SMI1/KNR4 family protein minibinder

The target is an SMI1/KNR4 family protein from Corallococcus, possibly a single domain of it.

Target sequence: MTAKVFDEYGVWEPDVEAALRTLGPVLGIPFNAHYSDYLGGDYYRASYQGGEVAIRPNYLYFTKSWAAEEHREFSTLLFVSGIADPDGLRQLLQERCGSRVVWLKRVSVEKNRKSEVIFKLNGHSA

Starting binder sequence: SREERIKQLIALIYLRAKELLGPLADEVLRAVMERARRYHGDDPEEMTRVLNDAVAEAAKGFPKEDRRKARRLRREVRREVRRRRQ

In silico complex, binder last:
Amino acid sequence: MTAKVFDEYGVWEPDVEAALRTLGPVLGIPFNAHYSDYLGGDYYRASYQGGEVAIRPNYLYFTKSWAAEEHREFSTLLFVSGIADPDGLRQLLQERCGSRVVWLKRVSVEKNRKSEVIFKLNGHSA
Amino acid sequence: SREERIKQLIALIYLRAKELLGPLADEVLRAVMERARRYHGDDPEEMTRVLNDAVAEAAKGFPKEDRRKARRLRREVRREVRRRRQ
């Protein structure tokens, strides 16, 4: 039985283009451009370690909501889903990006068994 | 228009899915969008049933508690669609 890990990171960049310029060289993988009204407009996705990474806007204009509601201070998020070494990626991001990339949340989902919040950075009070 | 109605329904589903299912909401969105591409009707009740069926299909592999949340999601979507029609 293997669990699928979902990580969310806040990225201190003003938009997805700036975040791509920061994260692209760090991850060393080809990102592809995508568009979705439901995901905030333009965003980028790439395959990584058997899973997926995505650089997305935090503000979702179509629903007038935030992907990371407790962390509205970030304009840009990095979503990581189902990669082989999520802890290794977290360490890489810390080493190469420092405080520009902030770990916000980790959820572990074991198919047909359970899901569990492993880590959650508390958000700022309104 | 029919296109705007289906987009609004997808958005409602995704908004509630994020609240109830966390990261599993993206799997729901993908399933709902795929099903919506094949739906060509214009009946709001049928449209809701078809997209809610896609939610249920996506949820088949979810943990038990998340399957319960997906059932709640489908109920809330039906209720909201009916409220918006009044």

All structures and binding outcomes here were predicted by computer, and none was measured.

Design 1. In terms of predicted binding, swapping arginine 30 to isoleucine, methionine 33 to glutamate and glutamate 34 to aspartate, all in binder helix 2, was an improvement over the starting design. Arg30 had formed a salt bridge with target Glu52 but sat near the like-charged target Arg45, which Ile30 only grazed. Glu33 kept methionine's packing against target Tyr38 and added a hydrogen bond to target Ser36. Position 34 made no steady contact either way, and binder Asp66 lost its hydrogen bond to target Ser115. Less repulsion and the new bond may both have helped, though no swap was isolated. This became the current lead.

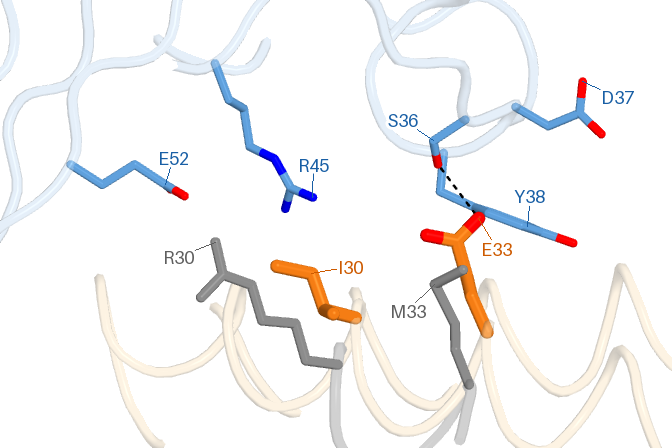
Methionine 33 to glutamate and arginine 30 to isoleucine near target Ser36, Tyr38, Arg45 and Glu52, with old side chains gray, new ones orange and target residues blue. Each close-up shows one of several predicted models, with close polar atoms joined by dashes; some don't hold up in repeat predictions, and the text doesn't count them.

Design 2. With aspartate 26 to glycine, glutamate 27 to valine and aspartate 66 to asparagine, predicted binding went down sharply. In helix 2, Asp26 and Glu27 had made salt bridges with target Arg56 and Lys4 respectively, while Asp66 in helix 4 had only brushed target Val109. The variant could not be placed reliably. Losing the charge pairs was a plausible cause, and glycine can also loosen a helix, but the effects could not be separated.

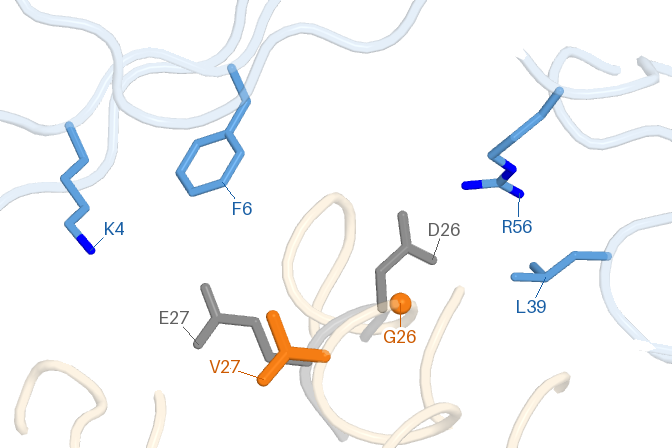
Aspartate 26 to glycine and glutamate 27 to valine, with target Lys4, Phe6, Leu39 and Arg56.

Design 3. Following tyrosine 14 to arginine in helix 1, the target was predicted to be bound far worse than by the current lead. Tyr14 had rested against target Leu39, and the variant yielded no dependable model of the complex. A flexible, charged side chain was probably a poor substitute for an aromatic ring against that leucine.

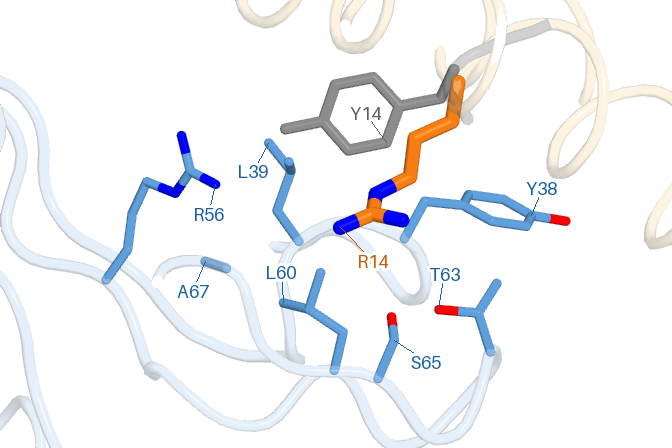
Tyrosine 14 to arginine, with target Tyr38, Leu39, Arg56 and Leu60.

Design 4. The alanine 11 to glutamate variant was expected to bind the target much more weakly than the current lead. Ala11, in helix 1, had tucked its methyl group against target Tyr38 and Phe62. No trustworthy binding arrangement emerged for Glu11, which suggested that this aromatic surface could not accommodate the added bulk, the charge, or both.

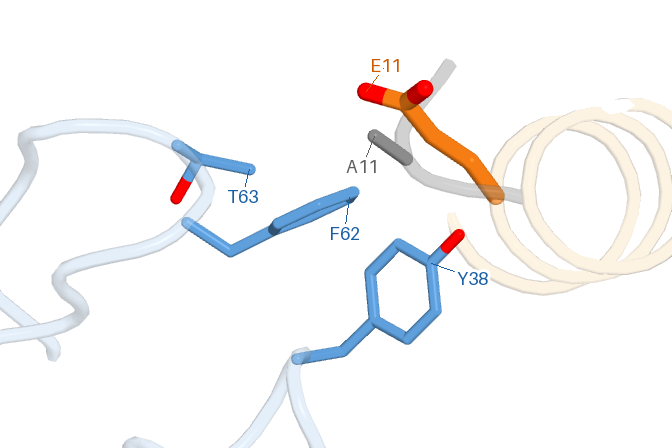
Alanine 11 to glutamate, with target Tyr38, Phe62 and Thr63.

Design 5. Modelled engagement of the target by the tyrosine 14 to leucine variant waned greatly relative to the current lead. Leu14 gave up tyrosine's packing on target Leu39 and made only glancing contact with target Tyr38. Taken with design 3, this implied that hydrophobicity alone was insufficient and that the reach or flat shape of the ring mattered.

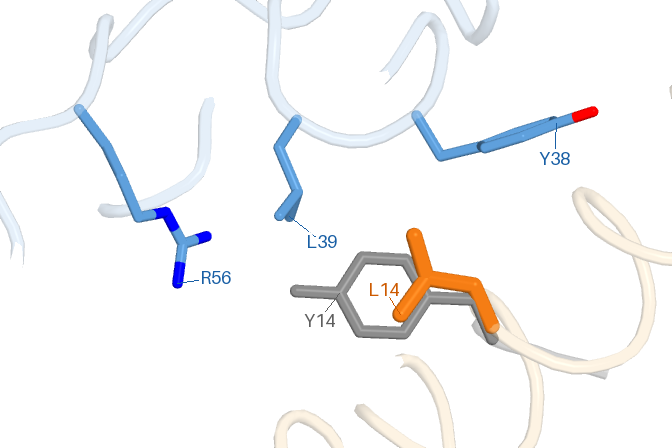
Tyrosine 14 to leucine, with target Tyr38, Leu39 and Arg56.

Design 6. Three swaps in the binder, lysine 7 to arginine, isoleucine 10 to leucine and isoleucine 30 to threonine, greatly weakened predicted binding. In helix 1, Lys7 had paired with target Asp37 and leaned on target Phe62, and Ile10 had packed against target Tyr38. Ile30 had hardly touched target Arg45. The variant's position on the target was uncertain. The helix 1 swaps preserved charge and hydrophobicity, so shape may have mattered there, but Thr30 could not be excluded as a cause.

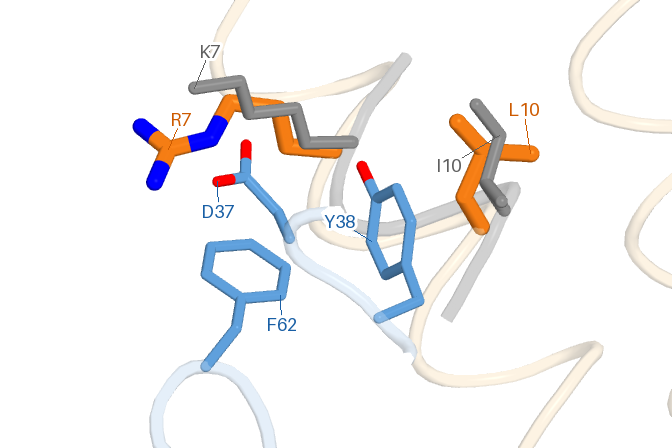
Lysine 7 to arginine and isoleucine 10 to leucine, with target Asp37, Tyr38 and Phe62.

Design 7. For predicted binding, proline 23 to isoleucine in helix 2 was a step backward from the current lead. Pro23 had packed against both Phe6 and Val107 on the target's strands, whereas Ile23 kept only Phe6. Elsewhere, binder Leu15 gained packing on target Thr63, and binder Lys18 a hydrogen bond to target Ser65. These evidently did not compensate, and proline's compact, rigid ring seemed the better fit.

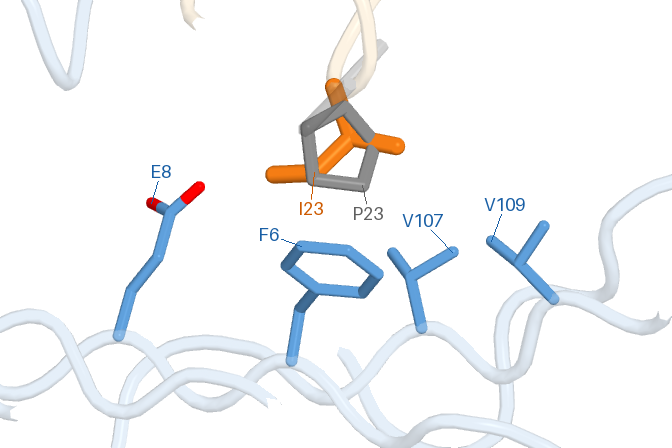
Proline 23 to isoleucine, with target Phe6, Glu8, Val107 and Val109.

Design 8. When glutamate 33 was swapped to arginine, predicted binding fell far below that of the current lead. Arg33 still lay against target Tyr38 but lacked glutamate's hydrogen bond to target Ser36. A carboxylate readily accepts a bond from a serine hydroxyl, so losing that partner probably contributed, perhaps along with arginine's bulk and reversed charge.

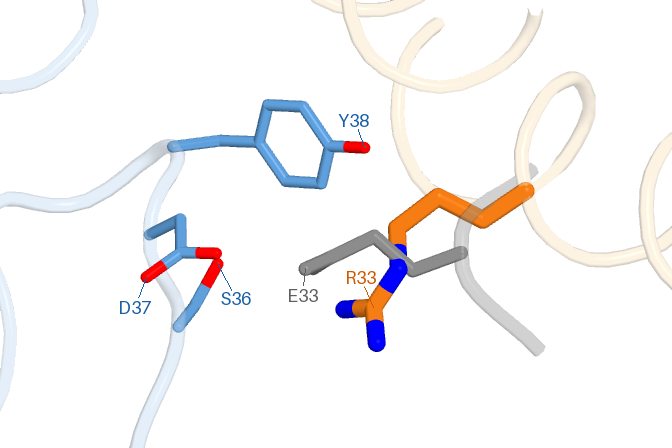
Glutamate 33 to arginine, with target Ser36, Asp37 and Tyr38.

Design 9. After glutamate 4 to aspartate, alanine 11 to isoleucine and lysine 18 to isoleucine, all in helix 1, the target was predicted to be bound much less well than by the current lead. No reliable pose was found. Binder Glu4 had made no lasting contact, and Lys18 had only skimmed target Leu60 and Ser65. Crowding by Ile11 against target Tyr38 and Phe62 would agree with design 4, although the combined swaps left this unproven.

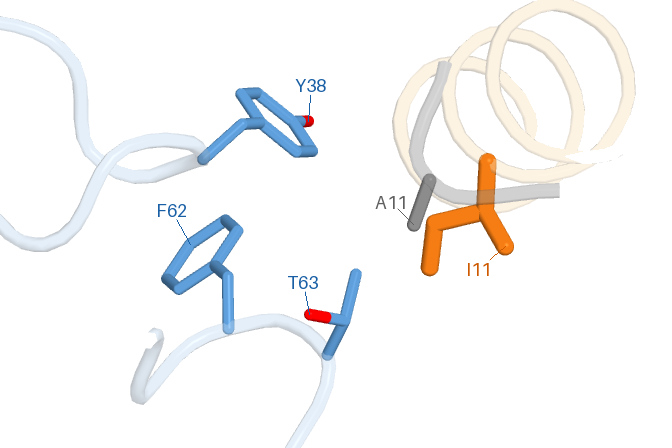
Alanine 11 to isoleucine, with target Tyr38, Phe62 and Thr63.

Design 10. One would have expected the lysine 64 to alanine variant to bind the target about as tightly as the current lead. Both side chains at this helix 4 position made only marginal contact with target Asn112, so lysine's length and charge apparently contributed little. The swap was not kept.

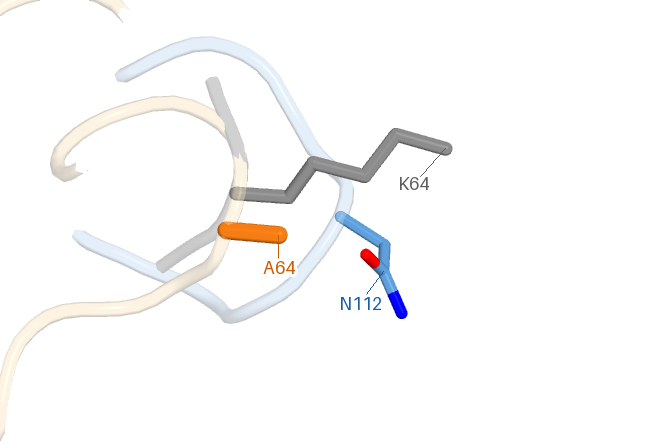
Lysine 64 to alanine, with target Asn112.

Design 11. Predicted engagement of the target by the variant with lysine 7 to phenylalanine, proline 63 to threonine and lysine 64 to glutamate dropped steeply from the current lead's. Phenylalanine could not reproduce Lys7's salt bridge to target Asp37. Pro63, in the loop before helix 4, had nestled against target Val109, Glu110 and Lys111. With no credible pose to inspect, these positions seemed likelier causes than the peripheral position 64, but none was tested alone in this form.

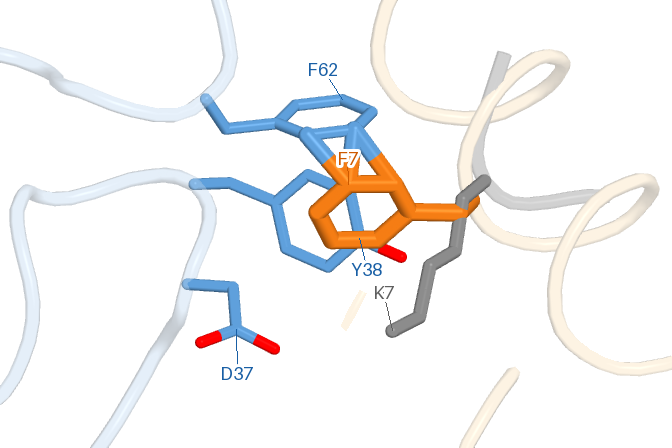
Lysine 7 to phenylalanine, with target Asp37, Tyr38 and Phe62.

Design 12. Aspartate 26 to glutamine in the binder weakened predicted binding relative to the current lead. The salt bridge with target Arg56 gave way to hydrogen bonds with Arg56 and target Glu52, and binder Leu15 gained packing on target Thr63. A longer, neutral amide apparently could not match the short carboxylate, despite reaching another partner.

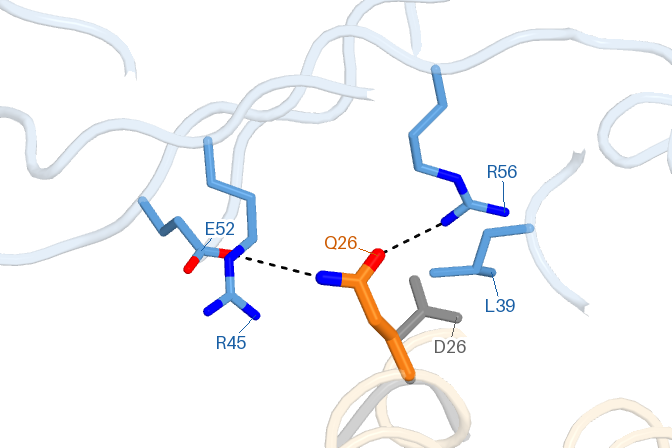
Aspartate 26 to glutamine, with target Leu39, Arg45, Glu52 and Arg56.

Design 13. In terms of computed binding, aspartate 66 to serine in helix 4 was a gain over the current lead. Like aspartate, serine scarcely touched target Val109, so its own contacts did not explain the result. However, a backbone-to-backbone hydrogen bond appeared between binder Lys64 and target Lys111. The small, neutral residue may have let this end of the helix settle against the target loop. This design became the current lead.

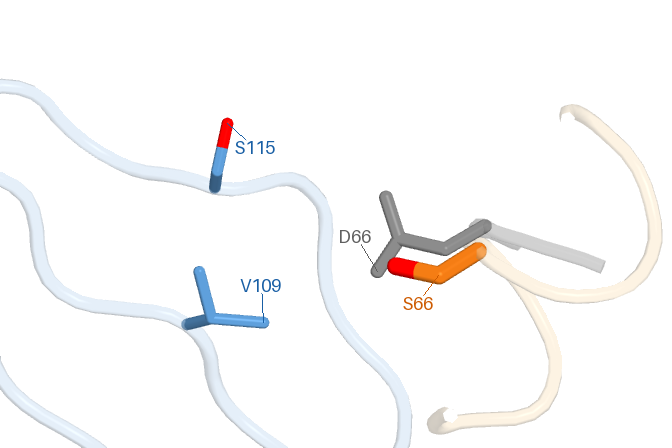
Aspartate 66 to serine, with target Val109 and Ser115.

Design 14. With aspartate 26 swapped to glutamate, predicted binding went down from the current lead's. Glu26 kept the salt bridge with target Arg56, but its extra methylene brought it near the like-charged target Glu52. Together with design 12, this suggested that the site called for both a negative charge and a short side chain.

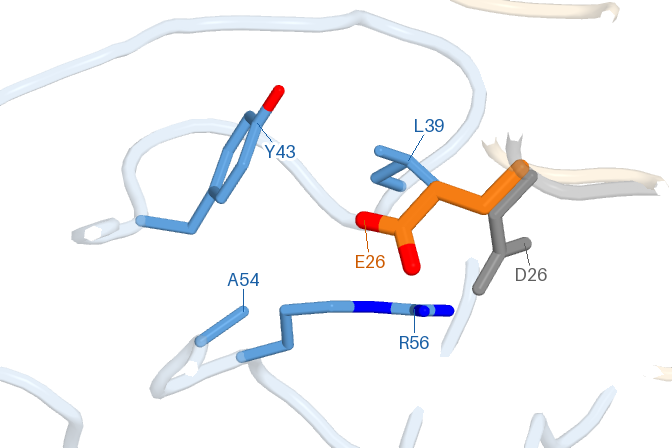
Aspartate 26 to glutamate, with target Leu39, Tyr43, Ala54 and Arg56.

Design 15. Following glutamate 33 to alanine, the target was predicted to be bound far worse than by the current lead, and the variant could not be positioned with confidence. A methyl group could not hydrogen-bond to target Ser36 and offered little to lay against target Tyr38. Methionine and arginine had both retained that packing, so reaching the ring may have been important alongside the bond.

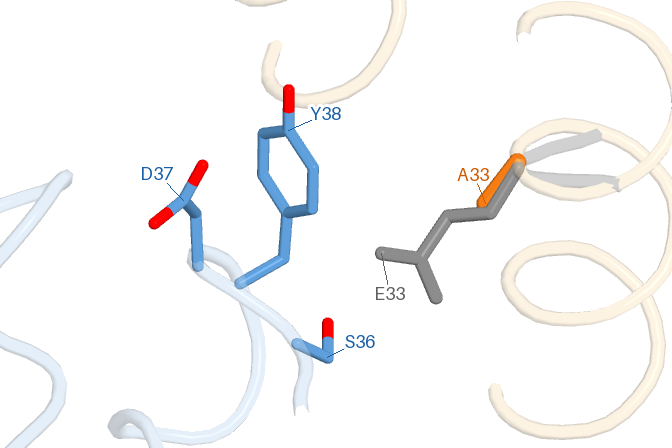
Glutamate 33 to alanine, with the variant laid onto the earlier design's pose beside target Ser36, Asp37 and Tyr38.

Design 16. The isoleucine 30 to aspartate variant was expected to bind the target more tightly than the current lead. Where Ile30 had merely brushed target Arg45, Asp30 formed a salt bridge with it. The position had thus gone from like-charged to neutral to oppositely charged, and this complementarity likely explained the gain. The swap was kept.

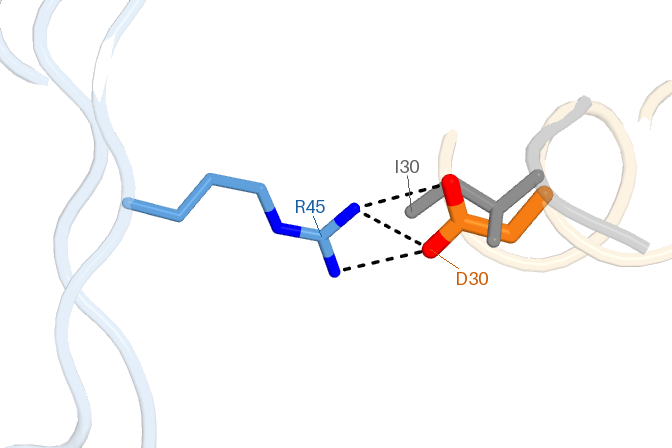
Isoleucine 30 to aspartate, with target Arg45.

Design 16 was the best overall, with a confidently modelled interface and far better predicted binding than the starting design. It carried arginine 30 to aspartate, methionine 33 to glutamate, glutamate 34 to aspartate and aspartate 66 to serine.

Final binder sequence: SREERIKQLIALIYLRAKELLGPLADEVLDAVEDRARRYHGDDPEEMTRVLNDAVAEAAKGFPKESRRKARRLRREVRREVRRRRQ

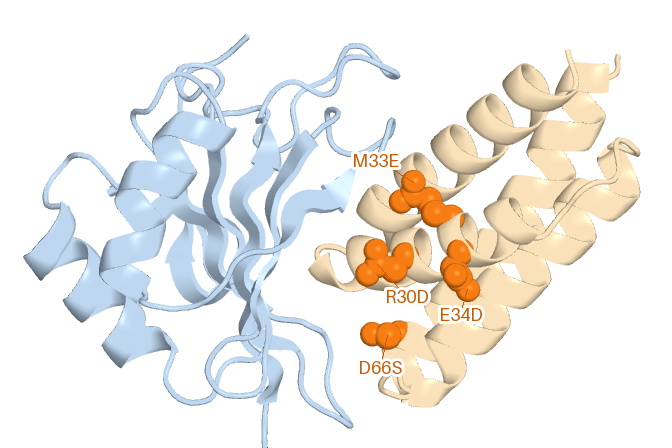
The whole final complex, with the target pale blue, the binder pale orange and side chains that differ from the start as orange spheres.

The predictions favored a close fit around the target's Tyr38, Leu39 and Phe62. Binder Ile10, Tyr14 and Leu29 covered this patch, along with a small Ala11 and with Lys7, which also paired with target Asp37. On helix 2 they favored acids facing the target's basic residues: Asp26 for Arg56, Glu27 for Lys4 and Asp30 for Arg45. Position 33 did best as glutamate, able both to lie on target Tyr38 and to bond to Ser36.

Further along the interface, binder Pro23 and Leu24 met target Phe6, with the proline also reaching Val107. Binder Pro63 lay against target Val109 through Lys111, and binder Glu65 bonded to the backbone of target Lys114. Serine was preferred to aspartate at binder position 66, while position 64 tolerated alanine.

In the binder, the predictions argued against bulk or charge at 11, losing the ring at 14, replacing Pro23 with isoleucine, lengthening or neutralizing Asp26, and arginine or alanine at 33. A positive charge facing target Arg45 also appeared best avoided.